Scientist: The target is the DprA winged helix domain-containing protein from Xanthomonas hortorum pv. pelargonii.

Target sequence: MTPRKTDLAVTALQSHRSPLTLLQRRALILADGQRDLATLAQLLGGDAATLVQTLCAMGYLQLGEAGAGAGGIVDSPQFNASQN

Starting minibinder: SNHLSNTELIVLGLNEIAEEMDKAIKKKDDKGVEKAISNFKQLAKVYIKDAKSPKKRKRALKRLIKTVKKLKKKVSKKNKKKLNKILKIMKKNA

The predicted pose of the binder on its target:
């Protein structure tokens, strides 16, 4: 589970009038799909779970490769490229 | 395309912490200054680990070093020591 910021978040981070708290901004900056919740919590100095949940609800984060919320609930993984 | 890369966003964050540090210095908020120094150090280490382009990393770190040197002039002796440690890390990796 590796949270990844959305394009909306990238735009908000570059805005002069961002409504984000400084903690939220650091969380979004670090959430690039390479860091799990435990790593984010360590870097942010506290529990990251609630922070990540809030940012997901705001549309600023999506949860990793699970793809559960992206309408990417798909069938089993594809076979080799030779199958069409 | 018009969006900053992930490592460029980290540099943005480092500049924002530097601004927070300067505001805390002006308010004489010593705990806020110490917190900002700690946050800057952590994020700077992340930047150094994640920044893969030597040319971009060198350019960004040189600018950040200048910013930290300016802040160092404004802080207590204790915090000067902390900022010197950050400067060493950044200079070693620039």
């Amino acid at each position: 589970m590796t949270p990844r910021k959305t394009d909306l978040a990238v735009t908000a981070l570059q805005s002069h009038r961002s409504p984000l708290t400084l903690l939220q901004r650091r969380a979004l900056i670090l959430a690039d799909g390479q860091r799990d919740l435990a790593t984010l919590a360590q870097l942010l100095g506290g529990d990251a779970a609630t922070l990540v949940q809030t940012l997901c609800a705001m549309g600023y984060l999506q949860l990793g490769e699970a793809g559960a919320g992206a309408g990417g609930i798909v069938d089993s993984p594809q076979f080799n490229a030779s199958q069409n | 395309s018009n969006h900053l890369s992930n490592t460029e966003l980290i540099v943005l964050g480092l500049n924002e912490i530097a601004e927070e540090m300067d505001k805390a210095i002006k308010k004489k908020d010593d705990k806020g200054v110490e917190k900002a120094i700690s946050n800057f150090k952590q994020l700077a280490k992340v930047y150094i680990k994640d920044a893969k382009s030597p040319k971009k990393r060198k350019r960004a770190l040189k600018r950040l070093i200048k910013t930290v040197k300016k802040l160092k002039k404004k802080v207590s002796k204790k915090n000067k020591k902390k900022l010197n440690k950050i400067l060493k890390i950044m200079k070693k990796n620039a």

Colleague: All structures and binding effects here are computed; none come from measurements.

Scientist: In binder helix 1, N6 touches target K5 and D32, and E16 salt-bridges target R25. How would N6→R/E16→Y fare?

Colleague: Likely far worse than the start, with no reliable placement on the target. Losing the bridge and putting a positive charge near target K5 could both hurt.

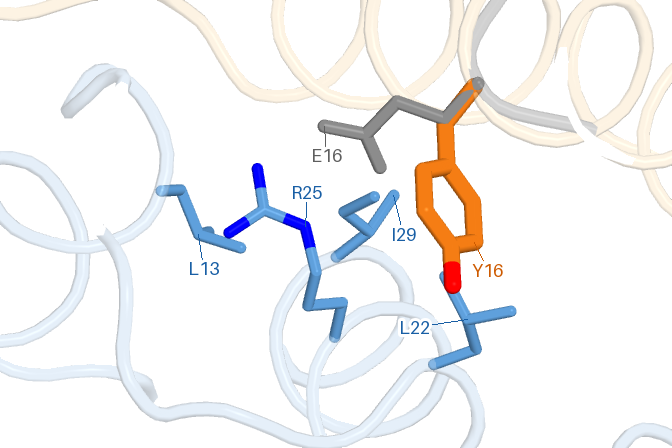
E16→Y overlaid on the earlier pose (old side chain gray, new orange), with target L13, L22, R25 and I29 in blue. These views use one predicted model apiece and draw its polar contacts as dashes; the description keeps to bonds found in a majority of the models.

Scientist: Binder L9, also in helix 1, rests against target K5 and L13. What does L9→A/E16→D do?

Colleague: Predicted binding strength falls sharply. D16 keeps the bridge, but A9 only grazes target K5 and I29, and the binder's opening loop loses contacts with target V10 and Q14, though binder N2 reaches V10. Leucine's bulk may matter.

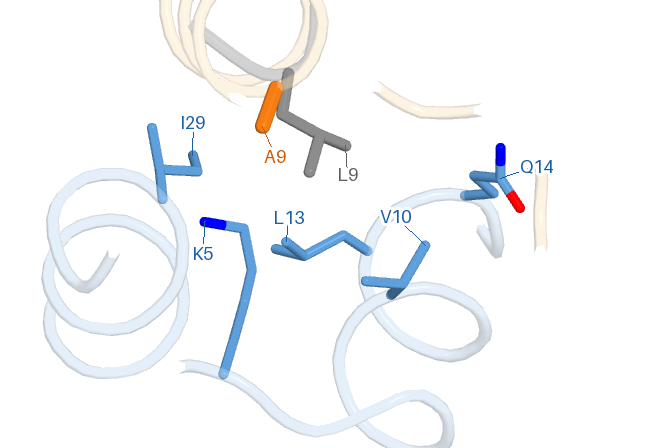
L9→A with target K5, V10, L13, Q14 and I29.

Scientist: Binder L43, in helix 2, lies against target L30. Does L43→A gain or lose affinity?

Colleague: It likely loses a great deal. No dependable bound arrangement emerges, perhaps because alanine leaves a hydrophobic gap.

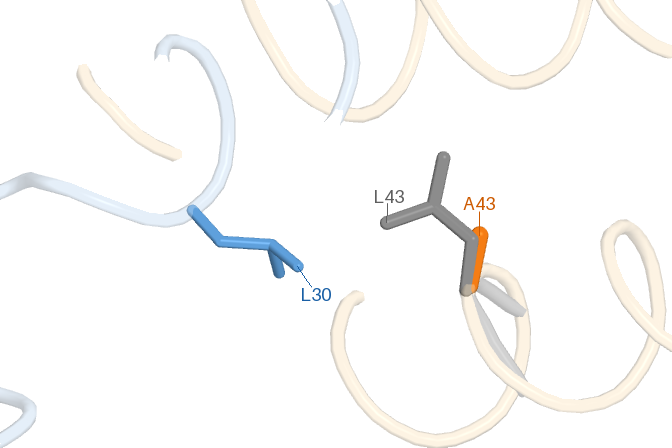
L43→A overlaid on the earlier pose, beside target L30.

Scientist: Next to binder L9, I10 touches target I29. With L9→V/I10→M, which way would binding move?

Colleague: Far downward, most likely. Both new residues meet target I29, but position 9 releases target K5 and L13, and the opening loop again loses contacts. Valine may lack the reach.

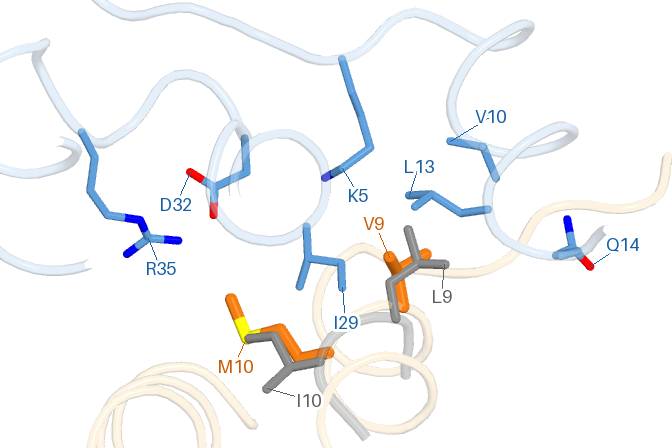
L9→V/I10→M with target residues including K5, L13 and I29.

Scientist: Binder I17, in helix 1, only brushes target R26. How would I17→T compare?

Colleague: Likely better, so this mutant becomes the working design. T17 still hardly meets target R26, but binder L43 now leans on that arginine. A smaller, polar neighbor may help it settle.

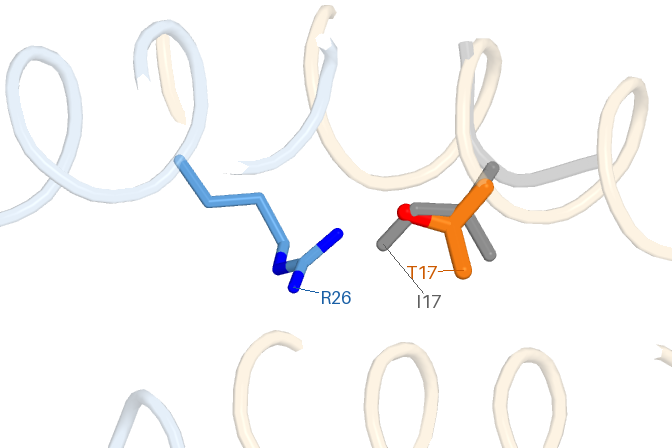
I17→T beside target R26.

Scientist: Binder L4, in the opening loop, holds target Q14 through packing and a backbone hydrogen bond. What is the impact of L4→Y/L43→K?

Colleague: Computed binding weakens greatly, and the placement is uncertain. Lysine probably suits target L30 poorly, though the loop edit may contribute.

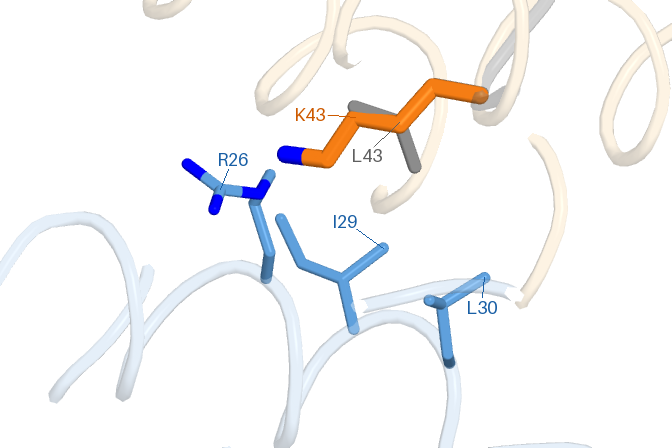
L43→K overlaid on the earlier pose, with target R26, I29 and L30.

Scientist: In binder helix 2, N39 touches target R26 and Q42 grazes target L43; N15, in helix 1, has no lasting partner. Does N15→I/N39→E/Q42→L gain or lose affinity?

Colleague: It likely loses heavily. E39 salt-bridges target R26 and L42 meets target L43, while binder V46 loses that leucine. These contacts don't readily explain so large a drop.

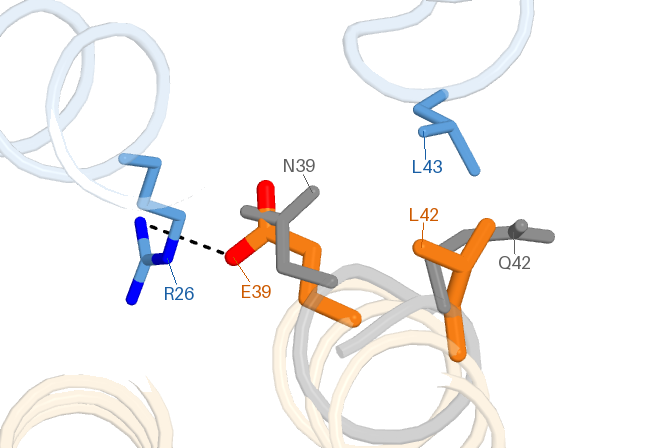
N39→E/Q42→L with target R26 and L43.

Scientist: Binder L4 holds target Q14, N6 hydrogen-bonds target K5, and L9 touches target K5, L13 and I29. Where would L4→H/N6→K/L9→M move binding?

Colleague: Steeply downward, most likely, with no trustworthy docking. Repulsion between K6 and target K5 is plausible, but no edit is isolated.

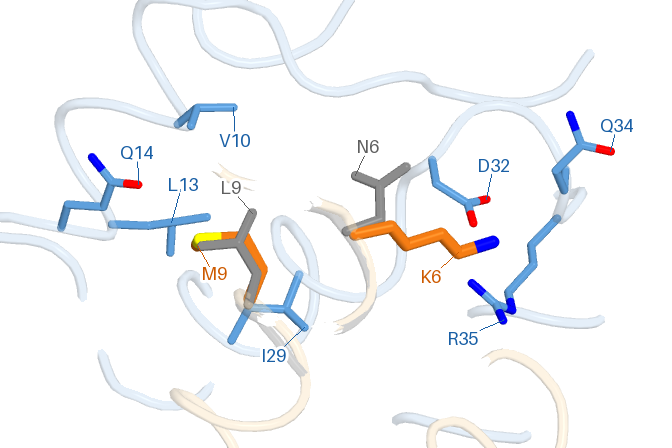
N6→K/L9→M overlaid on the earlier pose, with target residues including L13, I29 and D32.

Scientist: Binder D50, in helix 2, salt-bridges target R35 near target D32. How would D50→E fare?

Colleague: Likely on par, so the working design keeps D50. Glutamate preserves both the bridge and the nearby like charge, which may explain the tie.

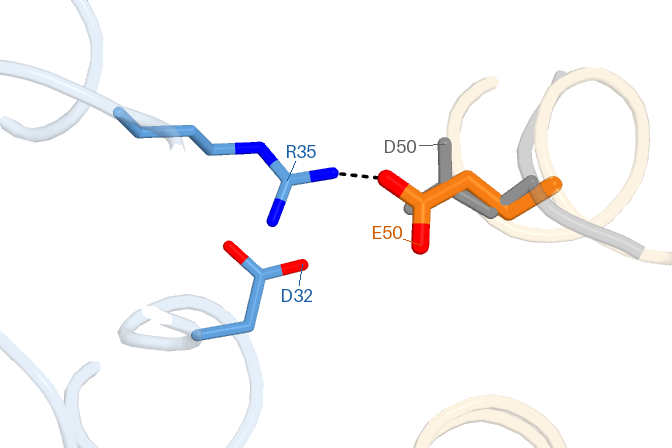
D50→E with target D32 and R35.

Scientist: Binder E16 pairs with target R25, while binder Q42 skims target L43. What does E16→I/Q42→Y do?

Colleague: Predicted binding strength drops greatly, leaving no credible pose. Isoleucine cannot form the salt bridge, and tyrosine might crowd its surroundings.

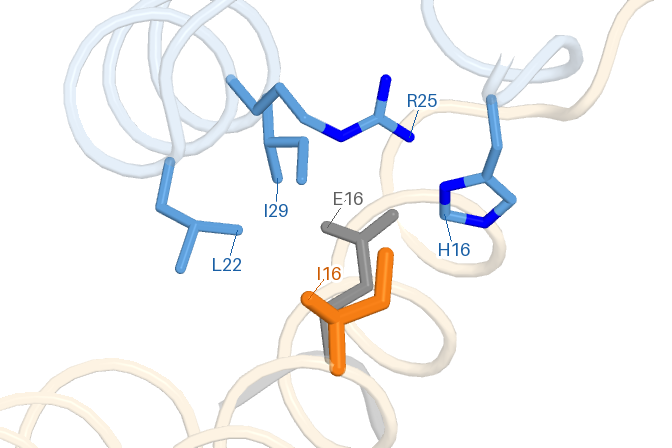
E16→I overlaid on the earlier pose, with target H16, L22, R25 and I29.

Scientist: Binder N39 rests on target R26; binder V75, in a loop, makes no stable contact. Does N39→Q/V75→A gain or lose affinity?

Colleague: It likely gains, and both edits join the working design. Q39 touches target R26 and L44 and hydrogen-bonds the backbone of target L43 and L44, while binder T17 now bonds to target R26. Glutamine's extra reach is a plausible reason, though A75 may contribute.

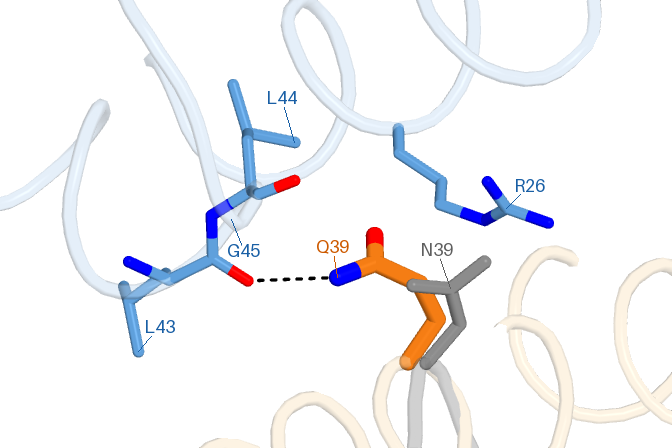
N39→Q with target R26, L43, L44 and G45.

Scientist: Binder N6, I10 and Q42 contact target K5, I29 and L43, respectively. Which way would N6→D/I10→L/Q42→N take binding?

Colleague: Upward, most likely, and all three are kept. D6 salt-bridges target K5 despite nearby target D32, L10 retains target I29, and N42 hydrogen-bonds target L43's backbone. Binder H3 also picks up target D7 and T11. The added polar pairings may help, but the credit cannot be divided.

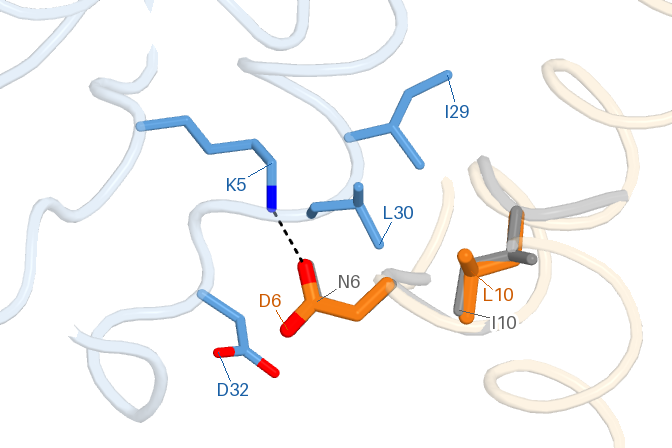
N6→D/I10→L with target K5, I29, L30 and D32.

Scientist: Binder D6 and D50 bridge to target K5 and R35, and L12, in helix 1, brushes target L13 and R25. How would D6→T/L12→P/D50→H compare?

Colleague: Likely worse than the working design. The bridges give way to hydrogen bonds, T6 with target D32 and H50 with target R35, while P12 and binder H3 disengage. Proline may also distort the helix.

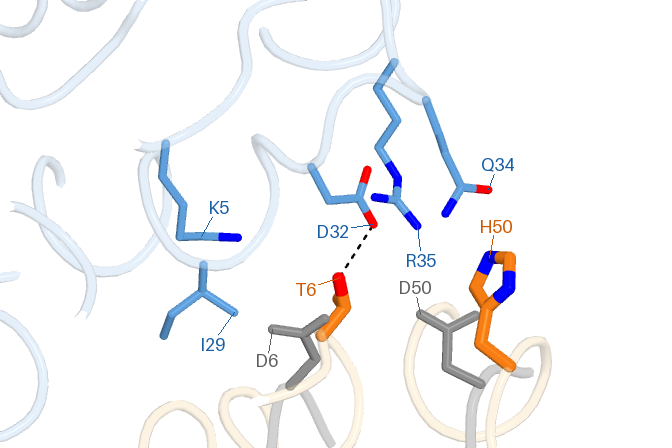
D6→T/D50→H with target K5, I29, D32, Q34 and R35.

Scientist: Binder V46, in helix 2, sits against target L30 and L43; N42 bonds to the latter, and L12 makes only glancing contacts. What is the effect of L12→D/N42→L/V46→L?

Colleague: Modelled binding decreases greatly, with no convincing placement. L42 cannot make a side-chain hydrogen bond, and L46 may be too bulky, but the cause is unresolved.

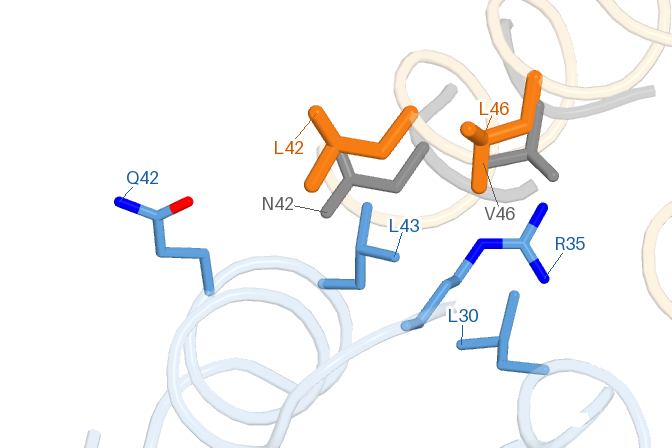
N42→L/V46→L with target L30, R35, Q42 and L43.

Scientist: D6→A/L12→S replaces the acid facing target K5 and the leucine skimming target L13 and R25. Does affinity rise or fall?

Colleague: It likely falls. Neither new residue holds the target, and the opening loop loses its hydrogen bonds to target T11 and Q14. The D6 bridge may help steady that end.

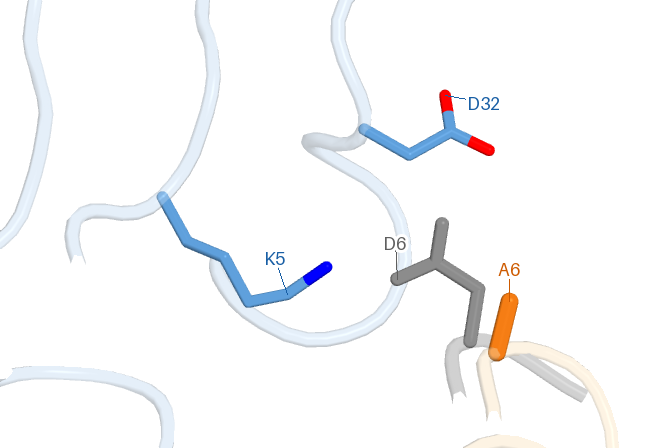
D6→A with target K5 and D32.

Scientist: Binder L43 now touches target R26 and L30. If this working design acquires L43→A, where does binding go?

Colleague: Downward, most likely. A43 keeps neither contact, and binder Q39 loses a hydrogen bond to target R26. This time a pose survives, perhaps supported by the intervening edits.

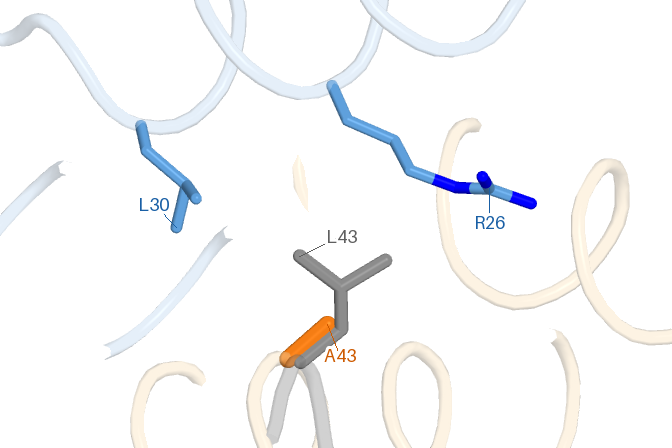
L43→A with target R26 and L30.

Scientist: Binder L4 holds target Q14, and D6 pairs with target K5. How would L4→N/D6→Y fare?

Colleague: Likely worse. N4 scarcely reaches target Q14, Y6 hydrogen-bonds target R35 instead, and binder H3 and L9 shed contacts. Binder E16 gains target L22, apparently too little to compensate.

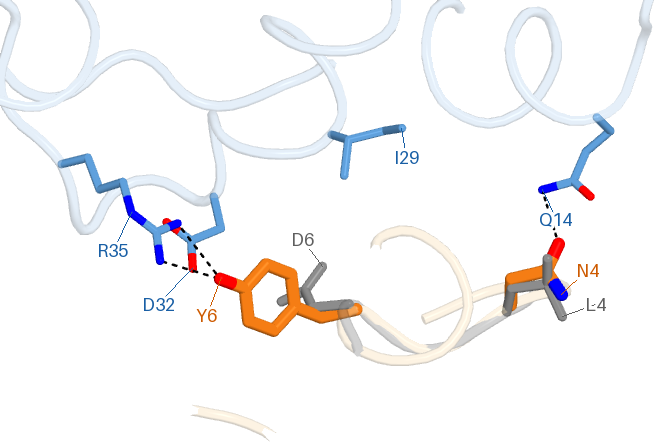
L4→N/D6→Y, the old binder overlaid on the new pose, with target Q14, I29, D32 and R35.

Scientist: Which design comes out best overall?

Colleague: The one carrying N6→D/I10→L/I17→T/N39→Q/Q42→N/V75→A, predicted to bind far better than the start, with a confidently modelled interface.

Final sequence: SNHLSDTELLVLGLNETAEEMDKAIKKKDDKGVEKAISQFKNLAKVYIKDAKSPKKRKRALKRLIKTVKKLKKKASKKNKKKLNKILKIMKKNA

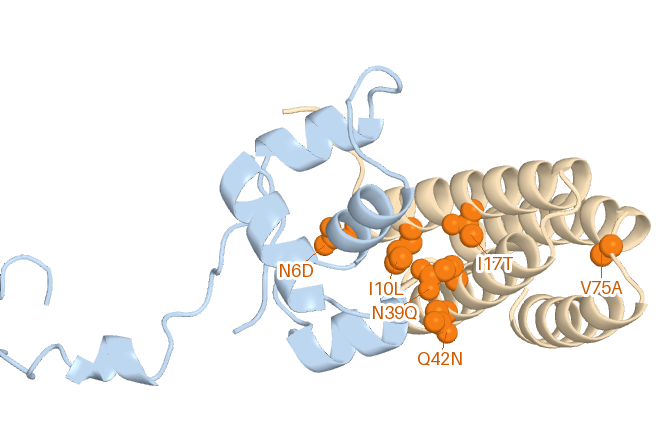
The final complex, target pale blue and binder pale orange, with changed side chains as orange spheres.

Scientist: What does this target want from a binder?

Colleague: The predictions favor a hydrophobic center: binder leucines 9, 10 and 43, plus V46, covering target L13, I29, L30 and L43. Binder L43 has the clearest support, since trimming it alone hurts in both backgrounds.

Around that center, they favor acids at binder positions 6, 16, 20 and 50, facing target K5, R25, R26 and R35, with either acid serving at 50. Neutral hydrogen-bonding side chains suit the rest: T17 by target R26, and Q39 and N42 by the target backbone around L43. Binder H3 and L4 hold the opening loop against target T11 and Q14.

The predictions discourage shrinking binder L9, replacing L4 or E16, or putting a positive charge at 6 or a bulky hydrophobic residue at 42, although these warnings all come from mutants with several edits.